Nanobody substitutions at the interface with an Acidovorax HNH domain-containing protein

The target is an HNH domain-containing protein from unclassified Acidovorax.

Target sequence, possibly a single domain: MKKLASLRRKAFQAQNCRCFYCQLPMWDGDGEAEFVERYHLTVALARLLRATAEHLEARQDGGRDTAANIAAACFHCNSMRHKGRPRAAPSPVQYRNRVQARIAAGKWHPAIKHLQKADQAGIVS

Starting nanobody sequence: QVQLVESGGGLVQAGGSLRLSCAASGFTVSQIDNYWYRQAPGKEREWVAAIRTFGGSTEYADSVKGRFTISRDNAKNTVYLQMNSLKPEDTAVYYCYVFLIRNYWGQGTQVTVSA

Backbone model:
């Protein structure tokens, strides 16, 4: 297993399979089909919740591929942090605070309403 | 079922201290981020503090930084907010909050800081 993928998997497990930023459930490895069925998602929405490796300190700022520097973030949150201004992206802490405020207001993730419907139906333990 | 129950509020003079508790059931406080919010009369609910389960870090609103401390006791499944050097502007209903696919709020505990 490649080092970055191994670090992502460790972070994913330590985070109880939840995104570092939005805390929604994620899937990793070959778990897409089970995740789609469990939450009644389209494949497109489920892919927004795929676990990705997130550098807490960017490589260009001296960040390394270490357990202390790699979090698991869903594809949506990772992509949105860097959208529009790759070198001026907010810090992970700033971005997490922004995401969490929007989630508390019910507004962040395209998959959130679908996950909530599955949870209401008692499909998610 | 997920439940959050706050306690520890009350009336205190400025400069005093209070410790709020948030007893959780239906999930383990160590498995997700936990938050305190507050709402003063006539104002919007505002974020106060967060404790992350990954890495264990804490974060605070600028207005409370250095005076408030969020912590957790995993054995009691409880999150705390230690509030020191209280000011009249800290008067509010304090809520604990978590996100488990759905927003969960406690019913709140009143904190009143008299001059």
């Amino acid at each position: 297993m490649k080092k970055l993928a191994s670090l992502r998997r460790k972070a994913f497990q330590a985070q109880n399979c939840r995104c570092f930023y939005c805390q929604l459930p994620m899937w990793d490895g070959d778990g897409e089909a089970e995740f789609v069925e469990r939450y009644h998602l389209t494949v497109a929405l489920a892919r927004l919740l795929r676990a990705t490796a997130e550098h807490l300190e960017a490589r260009q700022d001296g960040g390394r591929d270490t357990a202390a520097n790699i979090a698991a973030a869903c594809f949506h949150c990772n992509s949105m942090r860097h959208k529009g201004r790759p070198r001026a992206a907010p810090s992970p802490v700033q971005y997490r605070n922004r995401v969490q405020a929007r989630i508390a207001a019910g507004k962040w993730h395209p998959a959130i309403k679908h996950l909530q419907k599955a949870d209401q139906a008692g499909i998610v333990s | 079922q997920v439940q959050l129950v706050e306690s520890g509020g009350g009336l205190v003079q400025a400069g005093g201290s209070l410790r709020l508790s948030c007893a959780a059931s239906g999930f383990t406080v160590s498995q997700i981020d936990n938050y305190w919010y507050r709402q003063a009369p006539g104002k919007e609910r505002e974020w106060v503090a967060a404790i992350r389960t990954f890495g264990g870090s804490t974060e605070y609103a600028d207005s409370v930084k250095g005076r408030f401390t969020i912590s957790r006791d995993n054995a009691k499944n409880t999150v705390y907010l230690q509030m020191n050097s209280l000011k009249p502007e800290d008067t509010a209903v304090y809520y604990c909050y978590v996100f488990l696919i759905r927003n969960y709020w406690g019913q709140g505990t009143q904190v009143t800081v008299s001059a």

The structures and the effects of all substitutions are computed predictions rather than measurements.

1. L100Q and I101T, both in CDR3, are predicted to weaken binding. In the starting design, binder L100 only grazes target R18, whereas binder I101 lies against target P25, L115 and Q116. The variant cannot be placed reliably on the target. Threonine may be too small and polar to replace I101, although the two substitutions are not separated. Neither is kept.

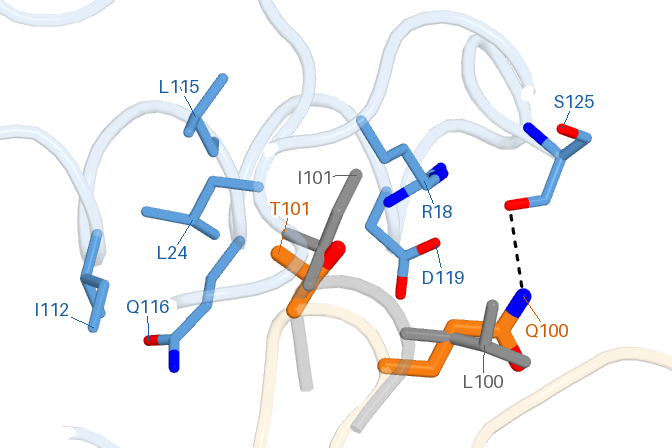
L100Q and I101T near target R18, L115 and Q116, with old side chains in gray, new ones in orange and target residues in blue. The close-ups each come from a single predicted structure, whose polar contacts are dashed; the discussion ignores those that don't recur across predictions.

2. Once E59V is in CDR2, affinity is expected to be about the same. Binder E59 rests on target V93 and forms a salt bridge with target R96; valine gives up both and only brushes target N97. A new hydrogen bond from binder R52 to that asparagine may offset the loss. The starting design remains the current lead.

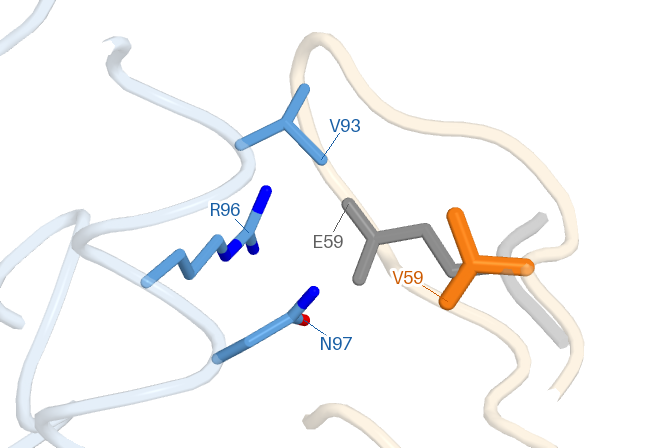
E59V beside target V93, R96 and N97.

3. Should E59N be made, recognition of the target is predicted to improve. Asparagine also gives up the salt bridge and keeps only a light contact with target V93, while binder R102 gains packing against target Q120. Valine produces that gain too, so the contacts do not explain the advantage of asparagine. This variant becomes the current lead.

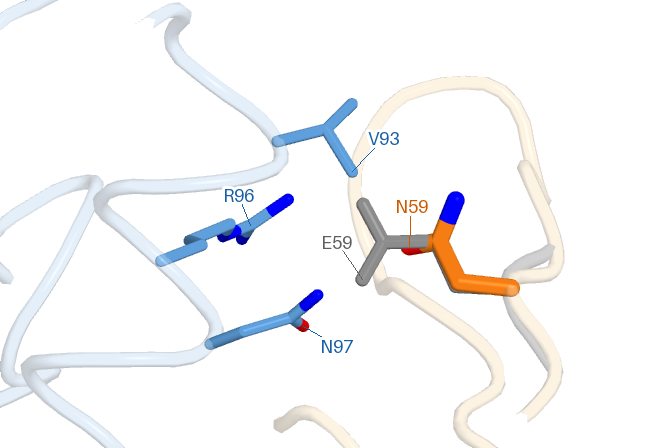
E59N beside target V93, R96 and N97.

4. The modelled effect of G55R in CDR2 with L100I in CDR3 is to strengthen binding. Binder G55 has no stable partner, but the long arginine reaches target A68. Binder I100 makes a backbone hydrogen bond to target R18, which leucine only grazes. Elsewhere, binder Q31 gains a backbone hydrogen bond to target N16, binder Y35 and R52 replace Y37 in bonding to target Q100, and binder D33 loses a salt bridge with target R96. Either substitution could be responsible, and both are carried forward.

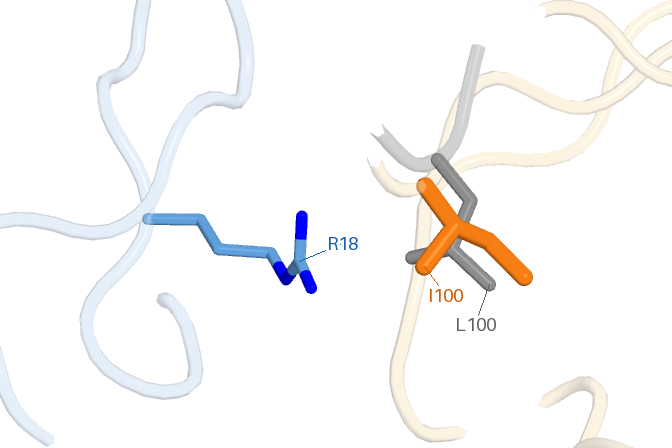
L100I next to target R18.

5. With R52Y in CDR2 and Y97F in CDR3, predicted affinity is much lower. In the current lead, binder R52 hydrogen-bonds to target Q100 and lies against target R96 despite their like charges, while binder Y97 covers target A104. The variant removes a positive charge and the hydroxyl at position 97, but it has no dependable binding geometry to show which matters. The current lead stands.

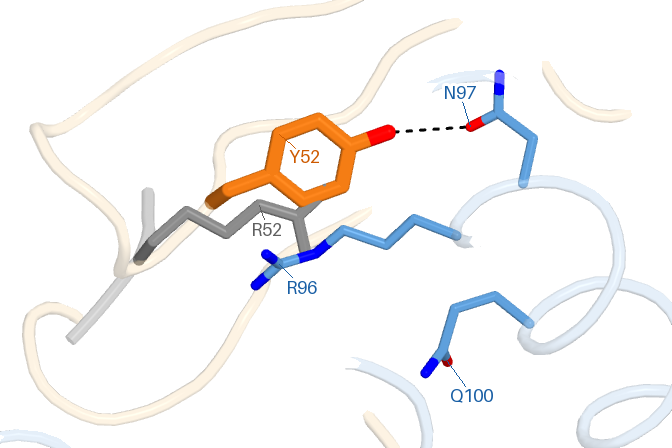
R52Y among target R96, N97 and Q100.

6. Should F54I and R55L be made in CDR2, computed recognition deteriorates sharply. Binder F54 sits among target Q15, F20, L56, I70 and A71, and binder R55 meets target A68. No reliable complex emerges for the variant. The aliphatic replacements plausibly lack the breadth of the ring or the reach of arginine, and both are discarded.

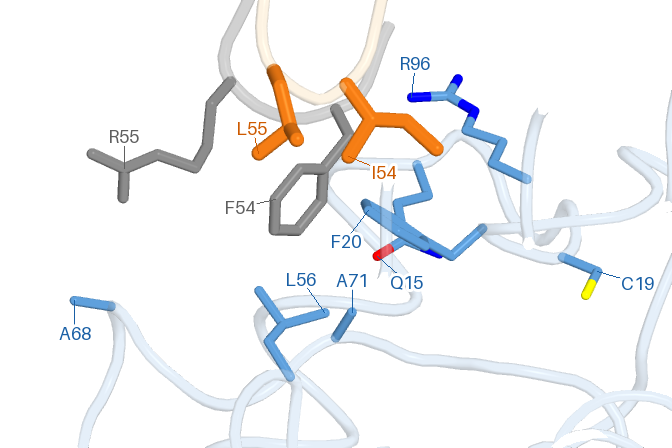
F54I and R55L with target Q15, F20, L56, A68 and A71.

7. Q31R and D33L, both in CDR1, are predicted to weaken binding greatly. Binder Q31 contacts target N16 through packing and a backbone hydrogen bond, and binder D33 leans on target Q23. Both substitutions make the loop more positive, which may be unwelcome near the target's arginines, but the variant's placement is too uncertain to confirm this. Neither is retained.

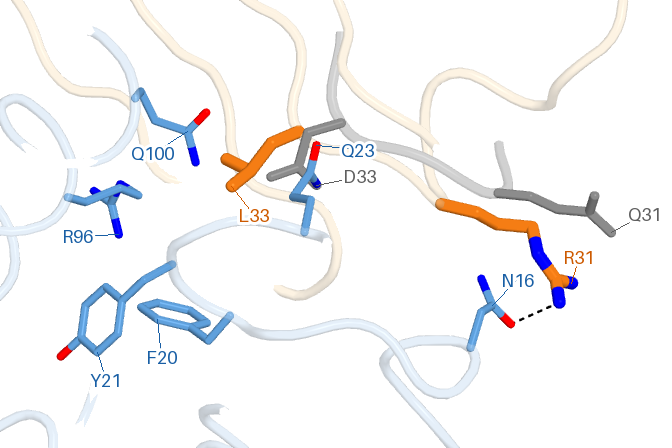
Q31R and D33L near target N16, Q23, R96 and Q100.

8. Once D33L and F54L are in the sequence, expected affinity is far lower. The pair removes the acid beside target Q23 and the ring that lies against target F20 and its neighbors. The new contacts cannot be assigned with confidence. D33L is shared with the previous variant, but its partner could account for the loss in each case. The current lead is unchanged.

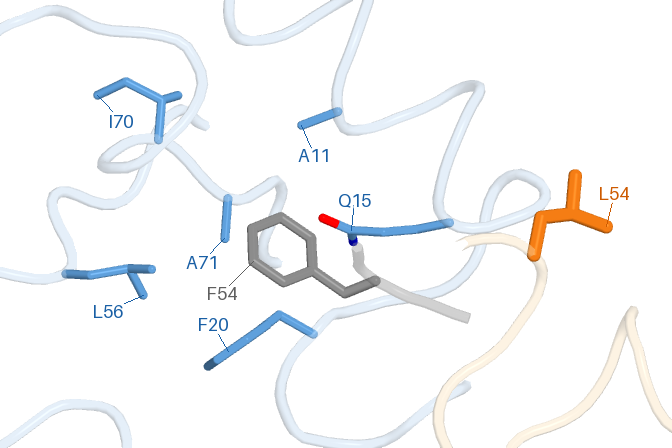
F54L overlaid on the earlier design's bound position, with target Q15, F20, L56, I70 and A71.

9. If Q31R is combined with Y97F, recognition is predicted to deteriorate severely. The original residues touch target N16 and A104, respectively, and the variant finds no well-defined position. Both variants carrying Q31R fare badly, which suggests that glutamine suits the site better, although neither isolates it. The pair is dropped.

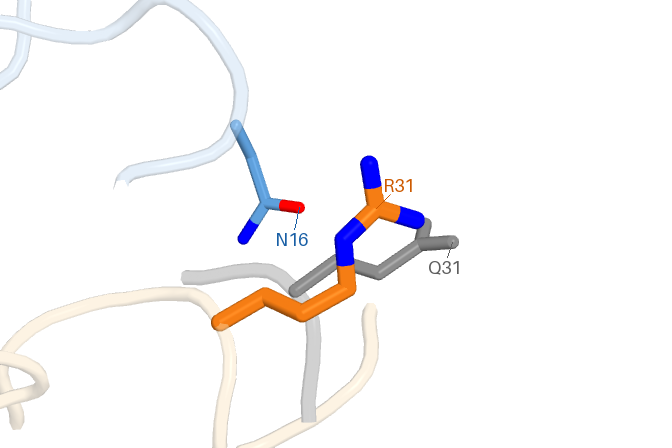
Q31R beside target N16.

10. The computed effect of pairing D33L with R52Y is to strengthen binding. Binder L33 keeps the contact with target Q23 and extends to target R96 and Q100. Binder Y52 lies against target F20 and R96, giving up the hydrogen bond to target Q100 but ending the close approach of like charges. Binder Y35 shifts its hydrogen bond to target N97, which framework W47 now touches, and binder F54 moves from target Q15 and F20 to A14. Each substitution appears earlier in much poorer variants, so they may depend on one another: replacing D33 and R52 together could avoid leaving either charge unbalanced. Both enter the current lead.

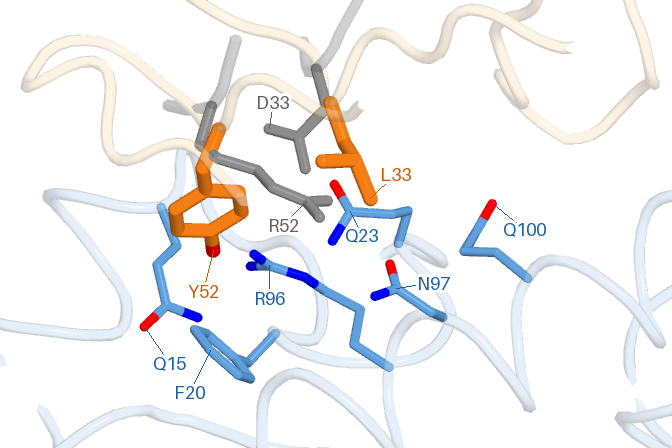
D33L and R52Y with target F20, Q23, R96 and Q100.

11. With Y52V and N59H in CDR2, modelled affinity is much lower. In the current lead, binder Y52 spans target F20 and R96, and binder N59 touches target V93 and hydrogen-bonds to target N97. The variant has no trustworthy arrangement on the target. Valine may be too short, or histidine may fit poorly in the amide's place. Neither is adopted.

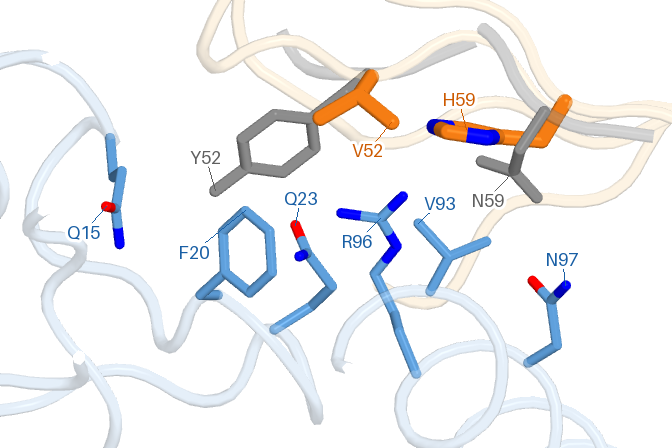
Y52V and N59H near target F20, V93, R96 and N97.

12. Should Y52W be made along with N103K in CDR3, recognition is expected to deteriorate greatly. Tryptophan retains target F20 but leaves target R96 for Q15 and Q23. Lysine keeps the hydrogen bond to the backbone of target A104 and loses the one to target I103. Binder Y97 and W105 also leave target A104, and binder Y35 loses its bond to target N97, suggesting that the larger side chains disturb the wider fit. The current lead is retained.

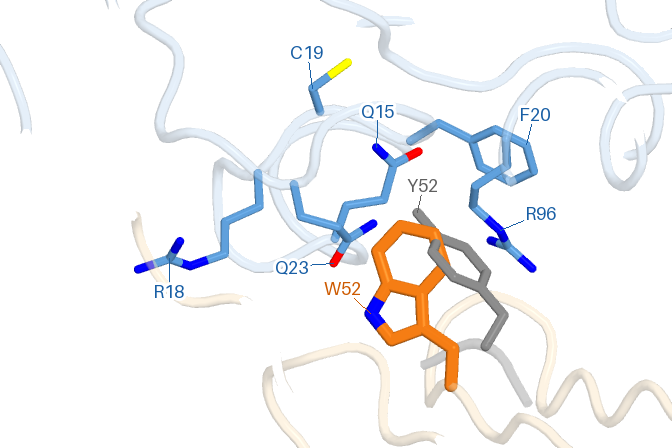
Y52W among target Q15, F20, Q23 and R96.

13. N103W alone is predicted to weaken binding severely. Binder N103 nestles against target A104 and hydrogen-bonds to the backbone of target I103 and A104. The variant yields no reliable complex, but here the loss traces to a single substitution. A bulky indole probably cannot reproduce the close polar fit of the small amide, and N103 stays.

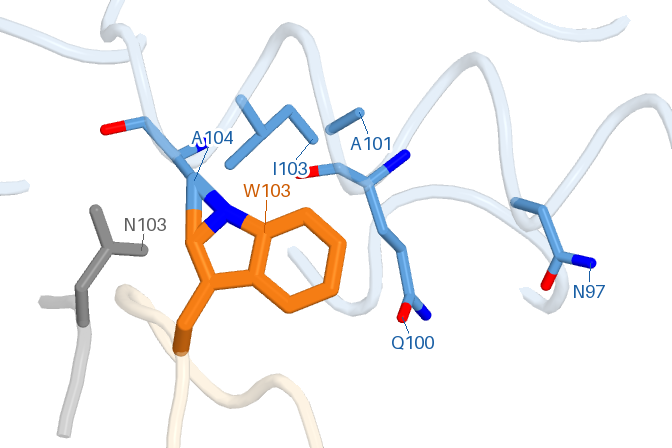
N103W near target Q100, I103 and A104.

14. Once F54L and S57T are in CDR2, computed affinity is lower. Leucine still touches target A14, as phenylalanine does, and neither residue at binder position 57 has a lasting target contact. Binder Q31 loses its packing against target N16. The smaller surface of leucine may contribute, but these modest changes explain little. Neither substitution is kept.

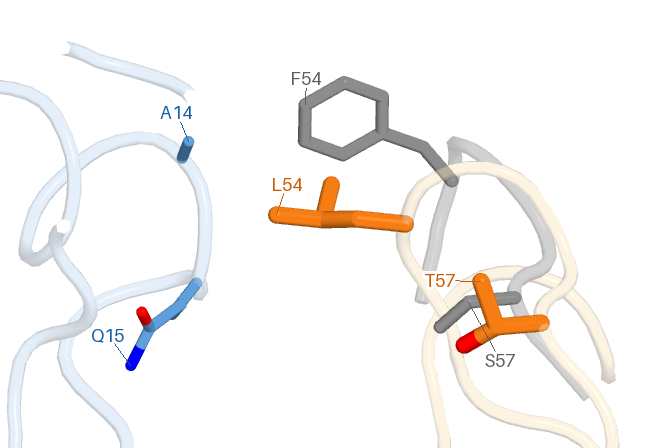
F54L and S57T with target A14 and Q15.

15. If F54L is made with Y97I, predicted recognition deteriorates sharply. The pair removes the aromatic rings facing target A14 and A104, and the variant's placement is uncertain. The loss exceeds that of the previous variant, which also carries F54L, suggesting that branched isoleucine is a poor replacement for the flat ring at binder position 97. The current lead stands.

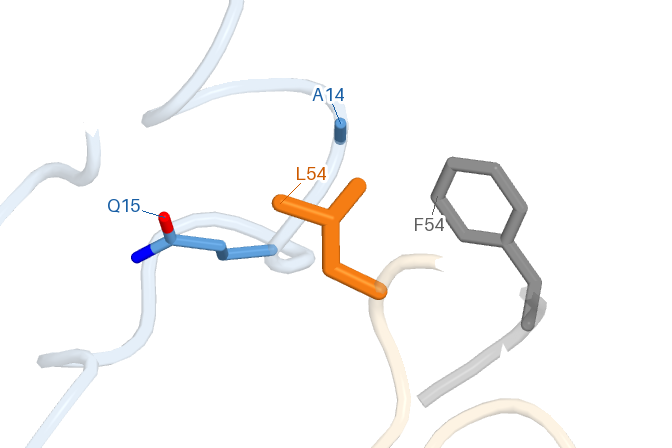
F54L overlaid on the earlier design's bound position, beside target A14 and Q15.

16. The expected effect of Y97H and F99N in CDR3 is to weaken binding greatly. Binder Y97 covers target A104, and binder F99 fits against a hydrophobic cluster of target L24, I103 and I112. The new contacts are unresolved, but more polar side chains would probably be costly to bury against these nonpolar surfaces. Both substitutions are discarded.

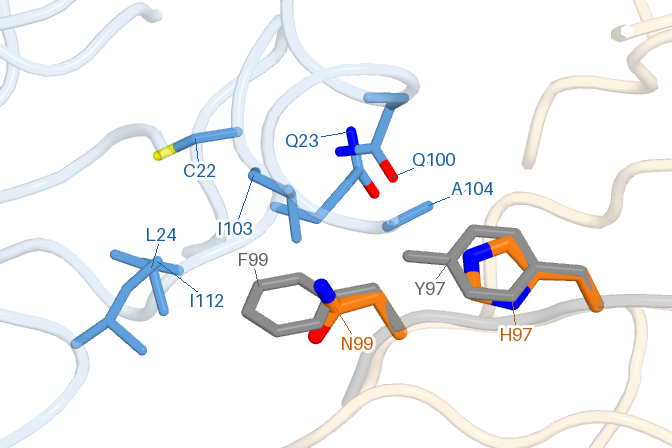
Y97H and F99N overlaid on the earlier design's bound position, with target L24, I103, A104 and I112.

17. With N34M in CDR1 and Y97F in CDR3, predicted affinity is higher. Binder position 34 has no persistent target contact before or after, and phenylalanine covers target A104 as tyrosine does, so the hydroxyl appears dispensable here. Binder F54, R55 and N103 gain packing against target Q15, A68 and I103, respectively. Methionine might adjust the loops from within the nanobody, but its contribution cannot be separated from that of Y97F. Both are carried forward.

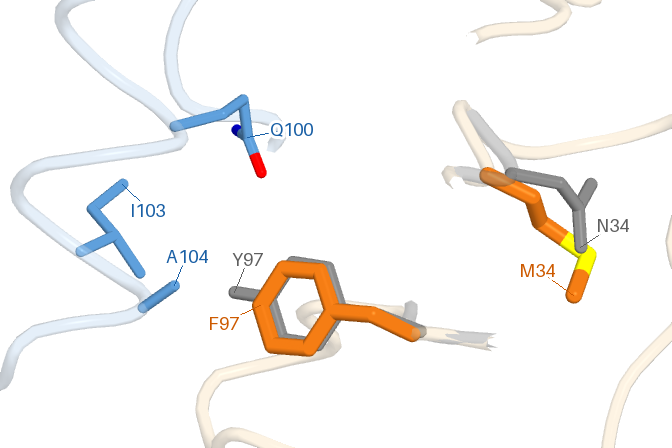
N34M and Y97F with target Q100, I103 and A104.

The best design overall is variant 17, which carries D33L, N34M, R52Y, G55R, E59N, Y97F and L100I. It is predicted to bind far better than the starting nanobody, and its interface is modelled with confidence.

Final sequence: QVQLVESGGGLVQAGGSLRLSCAASGFTVSQILMYWYRQAPGKEREWVAAIYTFRGSTNYADSVKGRFTISRDNAKNTVYLQMNSLKPEDTAVYYCFVFIIRNYWGQGTQVTVSA

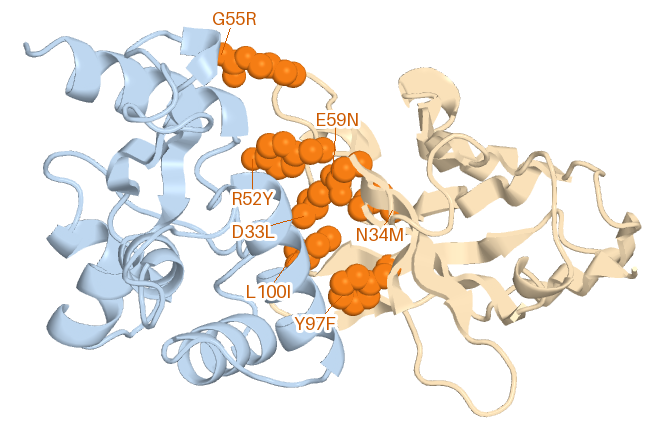
The final complex, with the target in pale blue, the binder in pale orange and side chains that differ from the start as orange spheres.

The predictions favor a CDR3 that combines nonpolar packing with close polar contacts. Binder F99 meets target C22, L24, I103 and I112, and binder I101 meets target L115, Q116 and V124. A ring at binder position 97 joins framework W105 over target A104. The small amide of binder N103 bonds to the target backbone, and binder R102, never varied, forms a salt bridge with target D119.

Around target F20, Q23 and R96, the predictions favor uncharged packing from leucine at binder position 33 and tyrosine at 52, introduced together. Binder Y35 and N59 supply neutral hydrogen bonds to target N97, and a salt bridge to target R96 appears unnecessary. The interface is completed by the ring of binder F54 on target A11, A14 and Q15, the long binder R55 at target A67 and A68, and the backbone of binder Q31 at target N16.

The clearest substitution to avoid is tryptophan at binder position 103. Paired substitutions also argue, less directly, against polar residues at 99 and 101, aliphatic replacements at 54 and 97, valine or tryptophan at 52, and arginine at 31. Because D33L, R52Y and Y97F each occur both in poor variants and in the best one, a substitution is best judged together with those that accompany it.